# Designing an antibody Fv against a bacterial toxin-antitoxin protein

The target is the cytotoxic translational repressor of a bacterial toxin-antitoxin stability system.

Target sequence: MKWIIETTKKAGKQLNKLPESARLAYFTLAKEMELYGPYRTNWQHYGKLKNSDDCYHCHIVSGKPTYVVCWEIQDKKLKILEVYYVGTHENVPY

Starting Fv, with each chain numbered sequentially: VH: EVQLLESGGGLVQPGGSLRLSCAASGFTSSLAIMSWVRQAPGKGLEWVSAIYIKFGFTYYADSVKGRFTISRDNSKNTLYLQMNSLRAEDTAVYYCAKDDSHVDYWGQGTLVTVSS VL: DIQMTQSPSSLSASVGDRVTITCRASQSIGRLLNWYQQKPGKAPKLLIYAADILNSGVPSRFSGSGSGTDFTLTISSLQPEDFATYYCQQDYDSPLYTFGQGTKVEIK

Structure prediction before any mutation:
């Protein structure tokens, strides 16, 4: 059973502003999460955010700038997660 | 239920235009993609173009950029491929394909022949 | 572009034989690789996705394995209806798919 990948309206707008390479990297991550779940230890700088319940992040493009994705597990039983940030490392919400 | 039905193929002279249609329904994923994949006679599969249904982002193979336009009409559940400035090397069976987590449904294909 | 190279280009085998087809990616694609079967005059049919997950309705004699750059499709006991061309396809750089060149399987 696959995971449901939701995006906030803010994250959806952020996807529109990404350069093509970062947007493609995001969709690779999203497909992996859909098939294999939110625990993406194979992605650079993957980790749980300490000041939150079930929020995670990773880097999708390293460089200038570095691009980061943040997501929250909404429901482990129903397999729902929500991406709430896709953008540069400078503006991450943690 | 997913049903994919292509139409609009035919014989056209070089430099001409055709519009292909693909009726499609039954999307479940927010990551769903519709794509066109072609196969020249006796050759392998070649990806042509794709669109993310929810987000509207479009992508094209280098061989068709500037000549082909992918679009959708959500009210009719129809995917389109507008093909302009056609060349002999565009001769192929054109398939539409649905990717709803993985590419799991293909249409039967529509033949496009570009010849004098 | 991620290039996909299949081997062999063609093979002949008898009913009941074990058949192995390989696919190599030009860079790591994790397990995001699909296998298709295509019979003459027909659209491709998905056999395996995510390297090793059998698609619904596909006979259990088909199996897939691999990760990273090297992938294998196996038919454990070839049947007459398995005469077809087989394609691998990377799904890592979605929606910018790349297909292998195909492997034609002929039954003696």
């Amino acid at each position: 059973m696959k995971w449901i990948i939701e995006t906030t309206k803010k994250a959806g707008k952020q996807l529109n502003k990404l350069p093509e390479s970062a947007r493609l990297a995001y969709f690779t991550l999203a497909k992996e999460m859909e098939l294999y779940g939110p625990y993406r230890t194979n992605w650079q700088h993957y980790g749980k955010l300490k000041n939150s319940d079930d929020c995670y992040h990773c880097h999708i493009v390293s460089g200038k700038p570095t691009y980061v994705v943040c997501w929250e597990i909404q429901d482990k039983k129903l397999k729902i997660l929500e991406v709430y940030y896709v953008g540069t490392h400078e503006n991450v919400p943690y | 239920e997913v049903q994919l039905l292509e139409s609009g193929g035919g014989l056209v002279q070089p430099g001409g235009s055709l519009r292909l249609s693909c009726a499609a329904s039954g999307f479940t994923s927010s990551l769903a993609i519709m794509s066109w994949v072609r196969q020249a006679p006796g050759k392998g599969l070649e990806w042509v173009s794709a669109i993310y249904i929810k987000f509207g982002f479009t992508y094209y193979a280098d061989s068709v950029k500037g000549r082909f336009t992918i679009s959708r009409d959500n009210s009719k559940n129809t995917l389109y491929l507008q093909m302009n400035s056609l060349r002999a090397e565009d001769t192929a069976v054109y398939y539409c394909a649905k990717d709803d987590s993985h590419v799991d449904y293909w249409g039967q294909g529509t033949l496009v022949t570009v010849s004098s | 572009d991620i290039q996909m190279t299949q081997s062999p280009s063609s093979l002949s085998a008898s009913v009941g034989d074990r058949v192995t087809i390989t696919c190599r990616a030009s860079q790591s694609i994790g397990r995001l690789l699909n296998w298709y079967q295509q019979k003459p005059g027909k659209a491709p049919k998905l056999l395996i996705y995510a390297a090793d997950i059998l698609n619904s309705g596909v006979p259990s004699r088909f199996s897939g394995s691999g990760s990273g750059t090297d992938f294998t499709l196996t038919i454990s006991s070839l049947q007459p209806e398995d005469f077809a061309t087989y394609y691998c396809q990377q799904d890592y750089d979605s929606p910018l798919y790349t297909f292998g060149q195909g492997t034609k399987v002929e039954i003696k």

Every structure, gain, loss and tie described here is a computed estimate rather than a measurement.

## Round 1: phenylalanine in place of light Arg31

If the starting design acquires phenylalanine in place of light Arg31, which way does predicted binding move? Steeply downward.

The arginine, in CDR-L1, rests against target Tyr36. With phenylalanine, no reliable bound arrangement emerges, so there are no new contacts to compare. A flexible, charged side chain may suit this spot better than a rigid ring. The starting design remains the current lead.

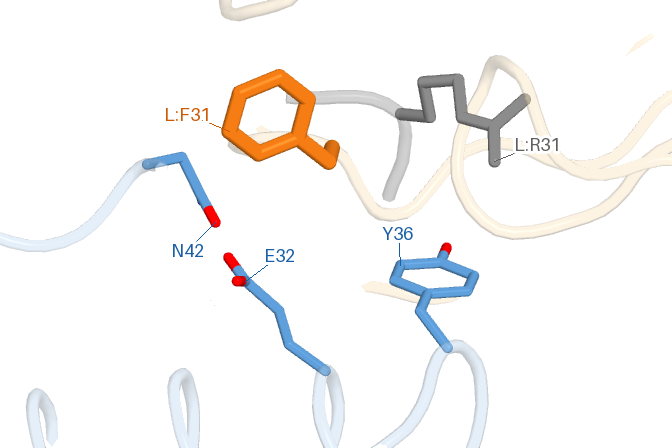
Phenylalanine (orange) in place of light Arg31 (gray), with target Glu32, Tyr36 and Asn42 in blue. Each close-up shows one of several predicted models, with close polar atoms joined by dashes; the description keeps to bonds found in a majority of the models.

## Round 2: tryptophan in place of light Leu96

How does a variant with tryptophan in place of light Leu96 rank against the current lead? Below it in predicted binding.

This CDR-L3 leucine sits against Leu24 on a target helix, a natural hydrophobic pairing. Tryptophan only grazes target Leu24 and Glu20, which suggests that its broad ring cannot settle where leucine fits. Leucine stays.

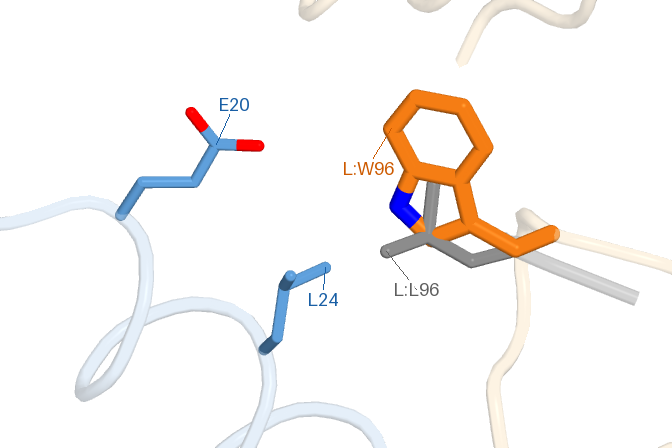
Tryptophan in place of light Leu96, with target Glu20 and Leu24.

## Round 3: serine in place of light Gly30, proline in place of light Ser94

Do serine in place of light Gly30 and proline in place of light Ser94 cost any binding? No, they bring a large predicted gain.

Gly30 has no lasting contact with the target, while the new serine brushes target Glu32. In CDR-L3, proline keeps Ser94's glancing contacts with target Leu24, Phe27 and Lys31 and adds Thr28. These small differences hardly explain the gain. Both replacements restrict the backbone and may steady their loops, but neither can be credited alone. Both enter the current lead.

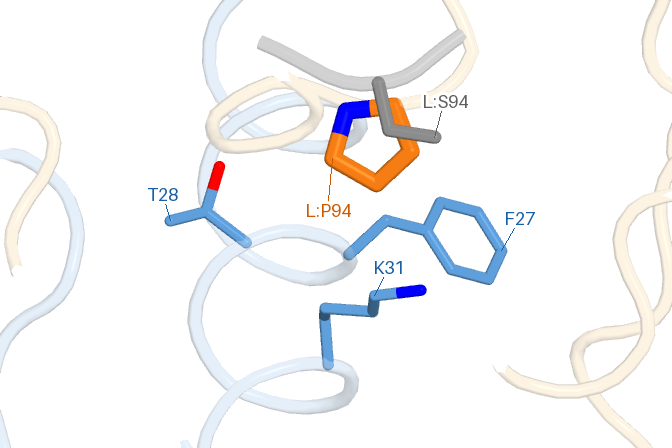
Proline in place of light Ser94, with target Phe27, Thr28 and Lys31.

## Round 4: leucine in place of light Asp93

In what direction, if any, does leucine in place of light Asp93 move binding? Upward, the prediction says.

The CDR-L3 aspartate skims target Leu24 and Thr28, and leucine skims only Thr28, so added contact is no explanation. Shedding a negative charge near a helix bearing several glutamates may help. The leucine is carried forward.

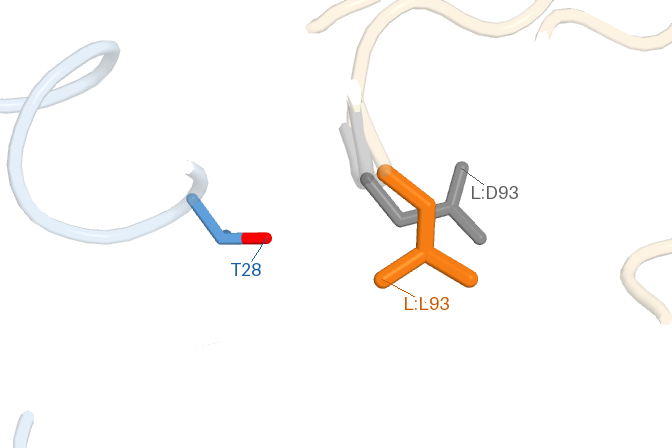
Leucine in place of light Asp93, with target Thr28.

## Round 5: asparagine in place of heavy Ser29, alanine in place of light Pro94

Are asparagine in place of heavy Ser29 and alanine in place of light Pro94 likely to harm binding? Yes, the predicted harm is severe.

In CDR-H1, asparagine preserves serine's hydrogen bond to target Glu34. Alanine still grazes target Leu24, Phe27 and Lys31 but no longer reaches Thr28. Losing proline's rigidity would fit round 3, although the bulkier asparagine could also be responsible. Neither is kept.

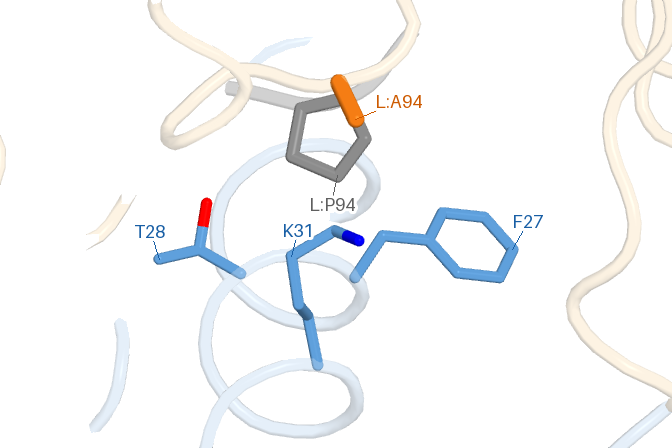
Alanine in place of light Pro94, with target Phe27, Thr28 and Lys31.

## Round 6: glutamine in place of heavy Thr28, tryptophan in place of heavy Leu31

Is the target bound less tightly with glutamine in place of heavy Thr28 and tryptophan in place of heavy Leu31? Yes, far less tightly, as modelled.

Glutamine gives up threonine's hydrogen bond to target Lys2. Leu31 nestles against target Phe27, Ala30 and Glu34, whereas tryptophan lies across Ile5, Thr7, Tyr26 and Phe27. It also hydrogen-bonds to the Ile5 backbone, while heavy Ser30 loses its own bond there. The large ring seems to rearrange CDR-H1's hold, though either replacement could drive the loss. Both are dropped.

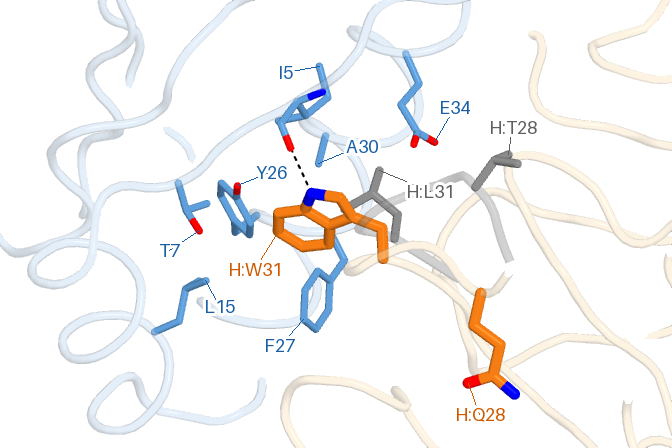
Tryptophan in place of heavy Leu31 and glutamine in place of heavy Thr28, with target residues including Ile5, Tyr26, Phe27 and Glu34.

## Round 7: tryptophan in place of heavy Phe55

Suppose the current lead takes tryptophan in place of heavy Phe55: where does predicted binding go? Probably nowhere.

Either ring at this CDR-H2 position leans on target Leu15 and Phe27. The hydrophobic patch apparently accepts extra bulk without rewarding it, and phenylalanine stays.

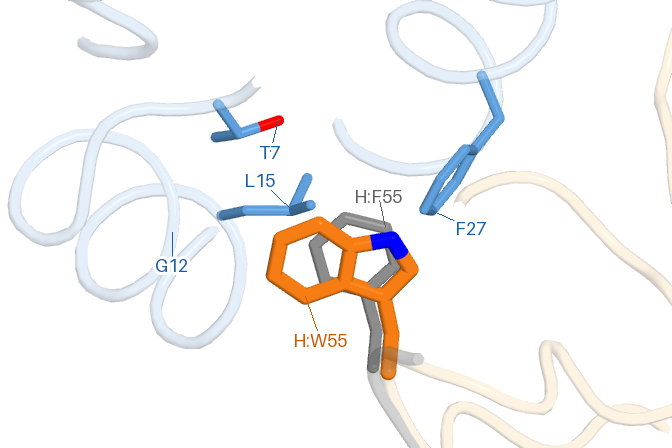
Tryptophan in place of heavy Phe55, with target Thr7, Gly12, Leu15 and Phe27.

## Round 8: isoleucine in place of heavy Phe57

Where does isoleucine in place of heavy Phe57 rank? Far below the current lead in computed binding.

This CDR-H2 phenylalanine spans target Leu15, Asn16, Arg23 and Phe27. Isoleucine reaches only Arg23 and Phe27, and heavy Ser101 also loses its hydrogen bond to target Glu34. Being hydrophobic seems insufficient here without the ring's reach and flat face. Phenylalanine is retained.

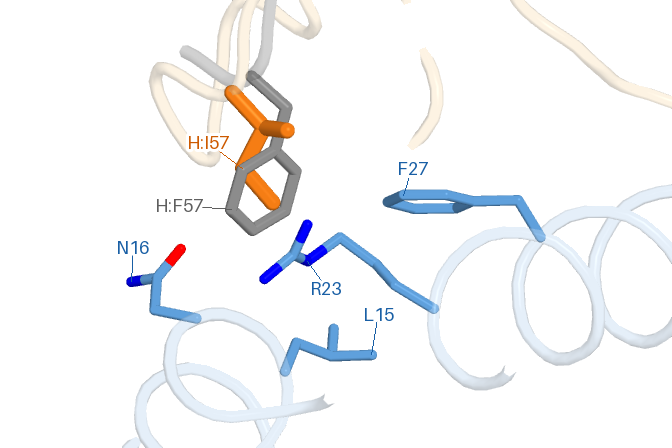
Isoleucine in place of heavy Phe57, with target Leu15, Asn16, Arg23 and Phe27.

## Round 9: tyrosine in place of heavy Ser30, tryptophan in place of heavy Tyr52

Is there a price for tyrosine in place of heavy Ser30 and tryptophan in place of heavy Tyr52? Yes, a large loss of predicted binding.

Position 30 trades its hydrogen bond to the target's Ile5 backbone for packing against Ile5 and Thr7 and a hydrogen bond to Tyr26. Tryptophan meets target Phe27 as Tyr52 does, and light Pro94 now presses on that ring too. The new contacts may not make up for the lost backbone bond or the added bulk, but the two replacements cannot be judged separately. Neither goes forward.

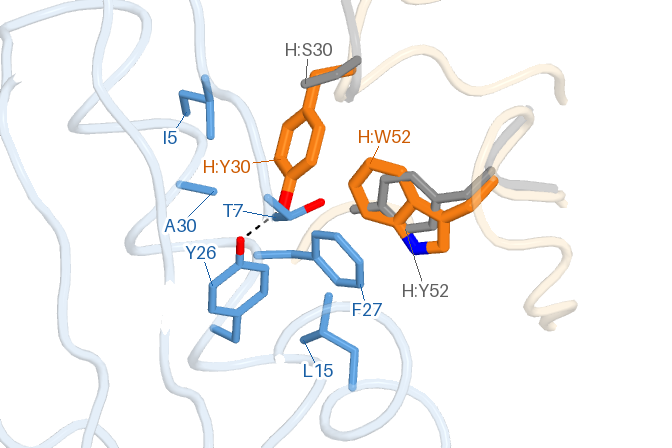
Tyrosine in place of heavy Ser30 and tryptophan in place of heavy Tyr52, with target residues including Ile5, Thr7, Tyr26 and Phe27.

## Round 10: phenylalanine in place of heavy Asp104

Which way, if at all, does phenylalanine in place of heavy Asp104 shift binding? The expected shift is upward.

Neither residue at this CDR-H3 position makes lasting contact with the target, so the effect is probably indirect, perhaps through loop shape. Heavy Leu31 gains packing against target Lys31, heavy Ser101 settles against target Lys2, and heavy His102 hydrogen-bonds to the Lys31 backbone. In exchange, light Asp91 loses its salt bridge to Lys31, and light Tyr92 loses its backbone hydrogen bond and packing with target Thr28. The phenylalanine joins the current lead.

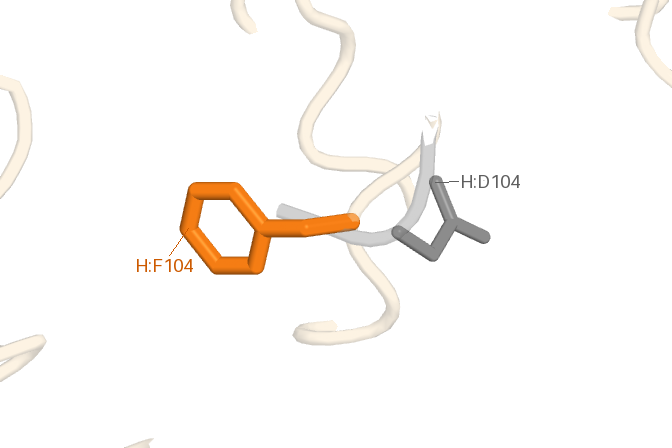
Phenylalanine in place of heavy Asp104, with no target residue near enough to show.

## Round 11: phenylalanine in place of light Tyr92

Is phenylalanine in place of light Tyr92 likely to hurt binding? No, it is predicted to be roughly neutral.

By now this CDR-L3 tyrosine only brushes target Thr28 and Glu32, and phenylalanine keeps the faint Thr28 contact. The hydroxyl appears to contribute little. The current lead is unchanged.

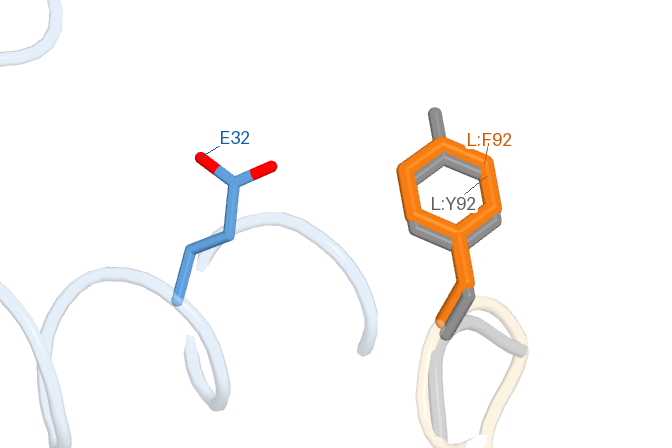
Phenylalanine in place of light Tyr92, with target Glu32.

## Round 12: leucine in place of heavy Tyr52, tyrosine in place of light Arg31

Does the grip loosen with leucine in place of heavy Tyr52 and tyrosine in place of light Arg31? Yes, modelled binding is weaker.

Leucine maintains the packing against target Phe27, and tyrosine grazes target Tyr36 as the arginine now does. Light Tyr92 even recovers its backbone hydrogen bond and packing with target Thr28. The contacts leave the decline unexplained, and both replacements are set aside.

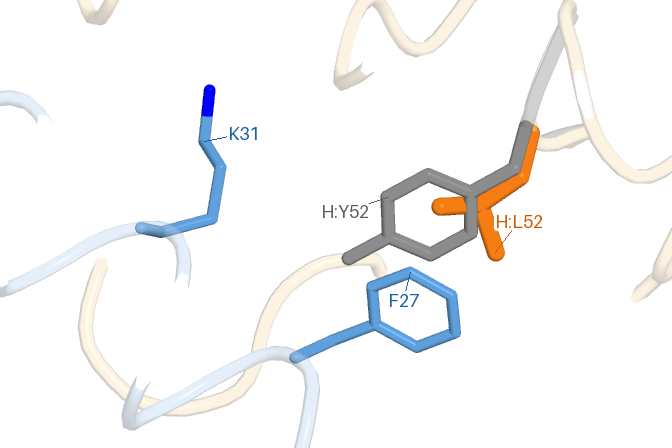
Leucine in place of heavy Tyr52, with target Phe27 and Lys31.

## Round 13: glutamate in place of heavy Leu31, aspartate in place of heavy Tyr59

With glutamate in place of heavy Leu31 and aspartate in place of heavy Tyr59, where would binding head? Sharply downward, by prediction.

Leu31 now lies against target Ile5, Phe27, Ala30, Lys31 and Glu34, and glutamate holds none of them. Tyr59 covers target Glu20 and Leu24, whereas aspartate puts a negative charge beside Glu20. Heavy Ser29 and Ser30 lose their hydrogen bonds and heavy Ser101 its packing against target Lys2, although light Asp91 and Tyr92 regain their earlier contacts. Lost packing and charge repulsion plausibly combine, and neither acid is kept.

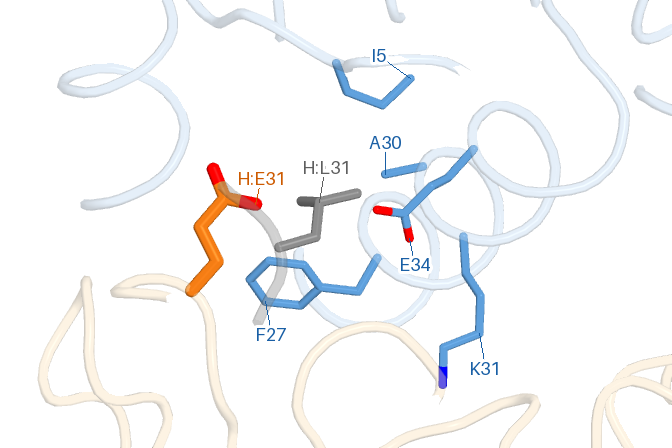
Glutamate in place of heavy Leu31, with target Ile5, Phe27, Ala30, Lys31 and Glu34.

## Round 14: isoleucine in place of heavy Leu31

How does isoleucine in place of heavy Leu31 compare with the current lead? About level in predicted binding.

Isoleucine lets go of target Ile5 but retains Phe27, Ala30, Lys31 and Glu34. A medium-sized aliphatic side chain against this helix seems sufficient, whichever way it branches. Leucine remains.

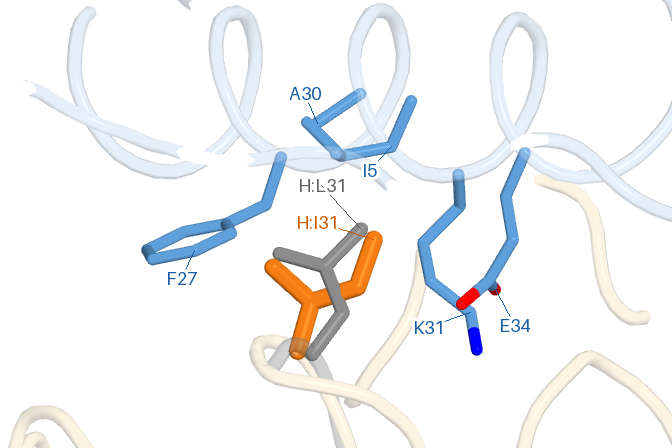
Isoleucine in place of heavy Leu31, with target Ile5, Phe27, Ala30, Lys31 and Glu34.

## Round 15: glutamine in place of heavy Phe55

Does glutamine in place of heavy Phe55 cost anything? No, computed binding roughly holds.

Glutamine stays against target Phe27 while losing Leu15, which heavy Phe57 also covers. Together with round 7, this suggests a tolerant position that does not need a ring. The current lead keeps phenylalanine.

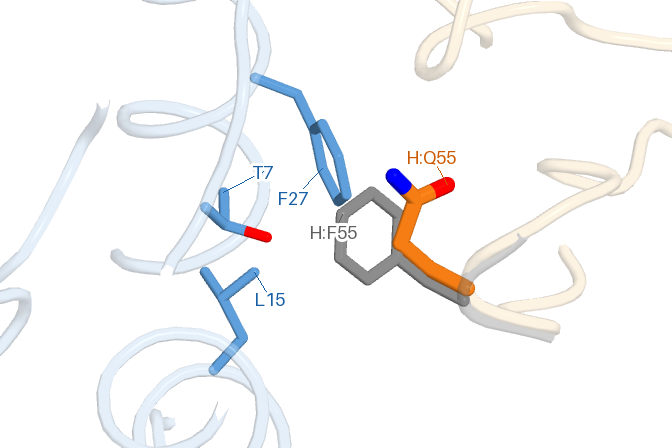
Glutamine in place of heavy Phe55, with target Thr7, Leu15 and Phe27.

## The resulting design and what this target wants

The best design is the one from round 10, predicted to bind far better than the start. It carries serine in place of light Gly30, leucine in place of light Asp93, proline in place of light Ser94 and phenylalanine in place of heavy Asp104.

Final sequence: VH: EVQLLESGGGLVQPGGSLRLSCAASGFTSSLAIMSWVRQAPGKGLEWVSAIYIKFGFTYYADSVKGRFTISRDNSKNTLYLQMNSLRAEDTAVYYCAKDDSHVFYWGQGTLVTVSS VL: DIQMTQSPSSLSASVGDRVTITCRASQSISRLLNWYQQKPGKAPKLLIYAADILNSGVPSRFSGSGSGTDFTLTISSLQPEDFATYYCQQDYLPPLYTFGQGTKVEIK

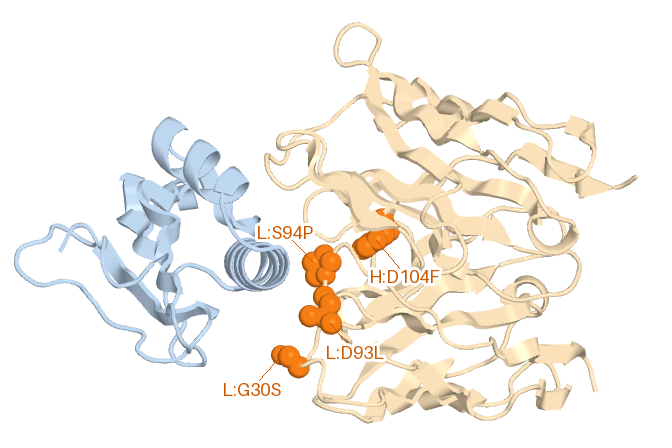
The whole final complex, with the target in pale blue, the binder in pale orange and the side chains that differ from the start as orange spheres.

The predictions favor hydrophobic cover around target Phe27, supplied in the confidently modelled final interface by heavy Leu31, Tyr52, Phe55 and Phe57. Position 31 does best with leucine or isoleucine, and 57 prefers its ring to isoleucine, while 55 also accepts tryptophan or glutamine. Heavy Tyr59 and light Leu96 cover target Leu24.

Polar contacts surround this patch. Heavy Ser29 and Ser101 hydrogen-bond to target Glu34, and heavy Ser30 to the Ile5 backbone. Heavy Asp99 and His102 engage target Lys31, while heavy Ser101 and light Tyr49 hold target Lys2.

The predicted gains come from positions with little or no direct contact: light Ser30 together with Pro94, and hydrophobic residues in place of the aspartates at light 93 and heavy 104. The predictions disfavor phenylalanine at light 31 and tryptophan at light 96. With less certainty, because those replacements come in pairs, they also argue against large rings at heavy 30 and 31 and acids at heavy 31 and 59, close to the target's glutamates.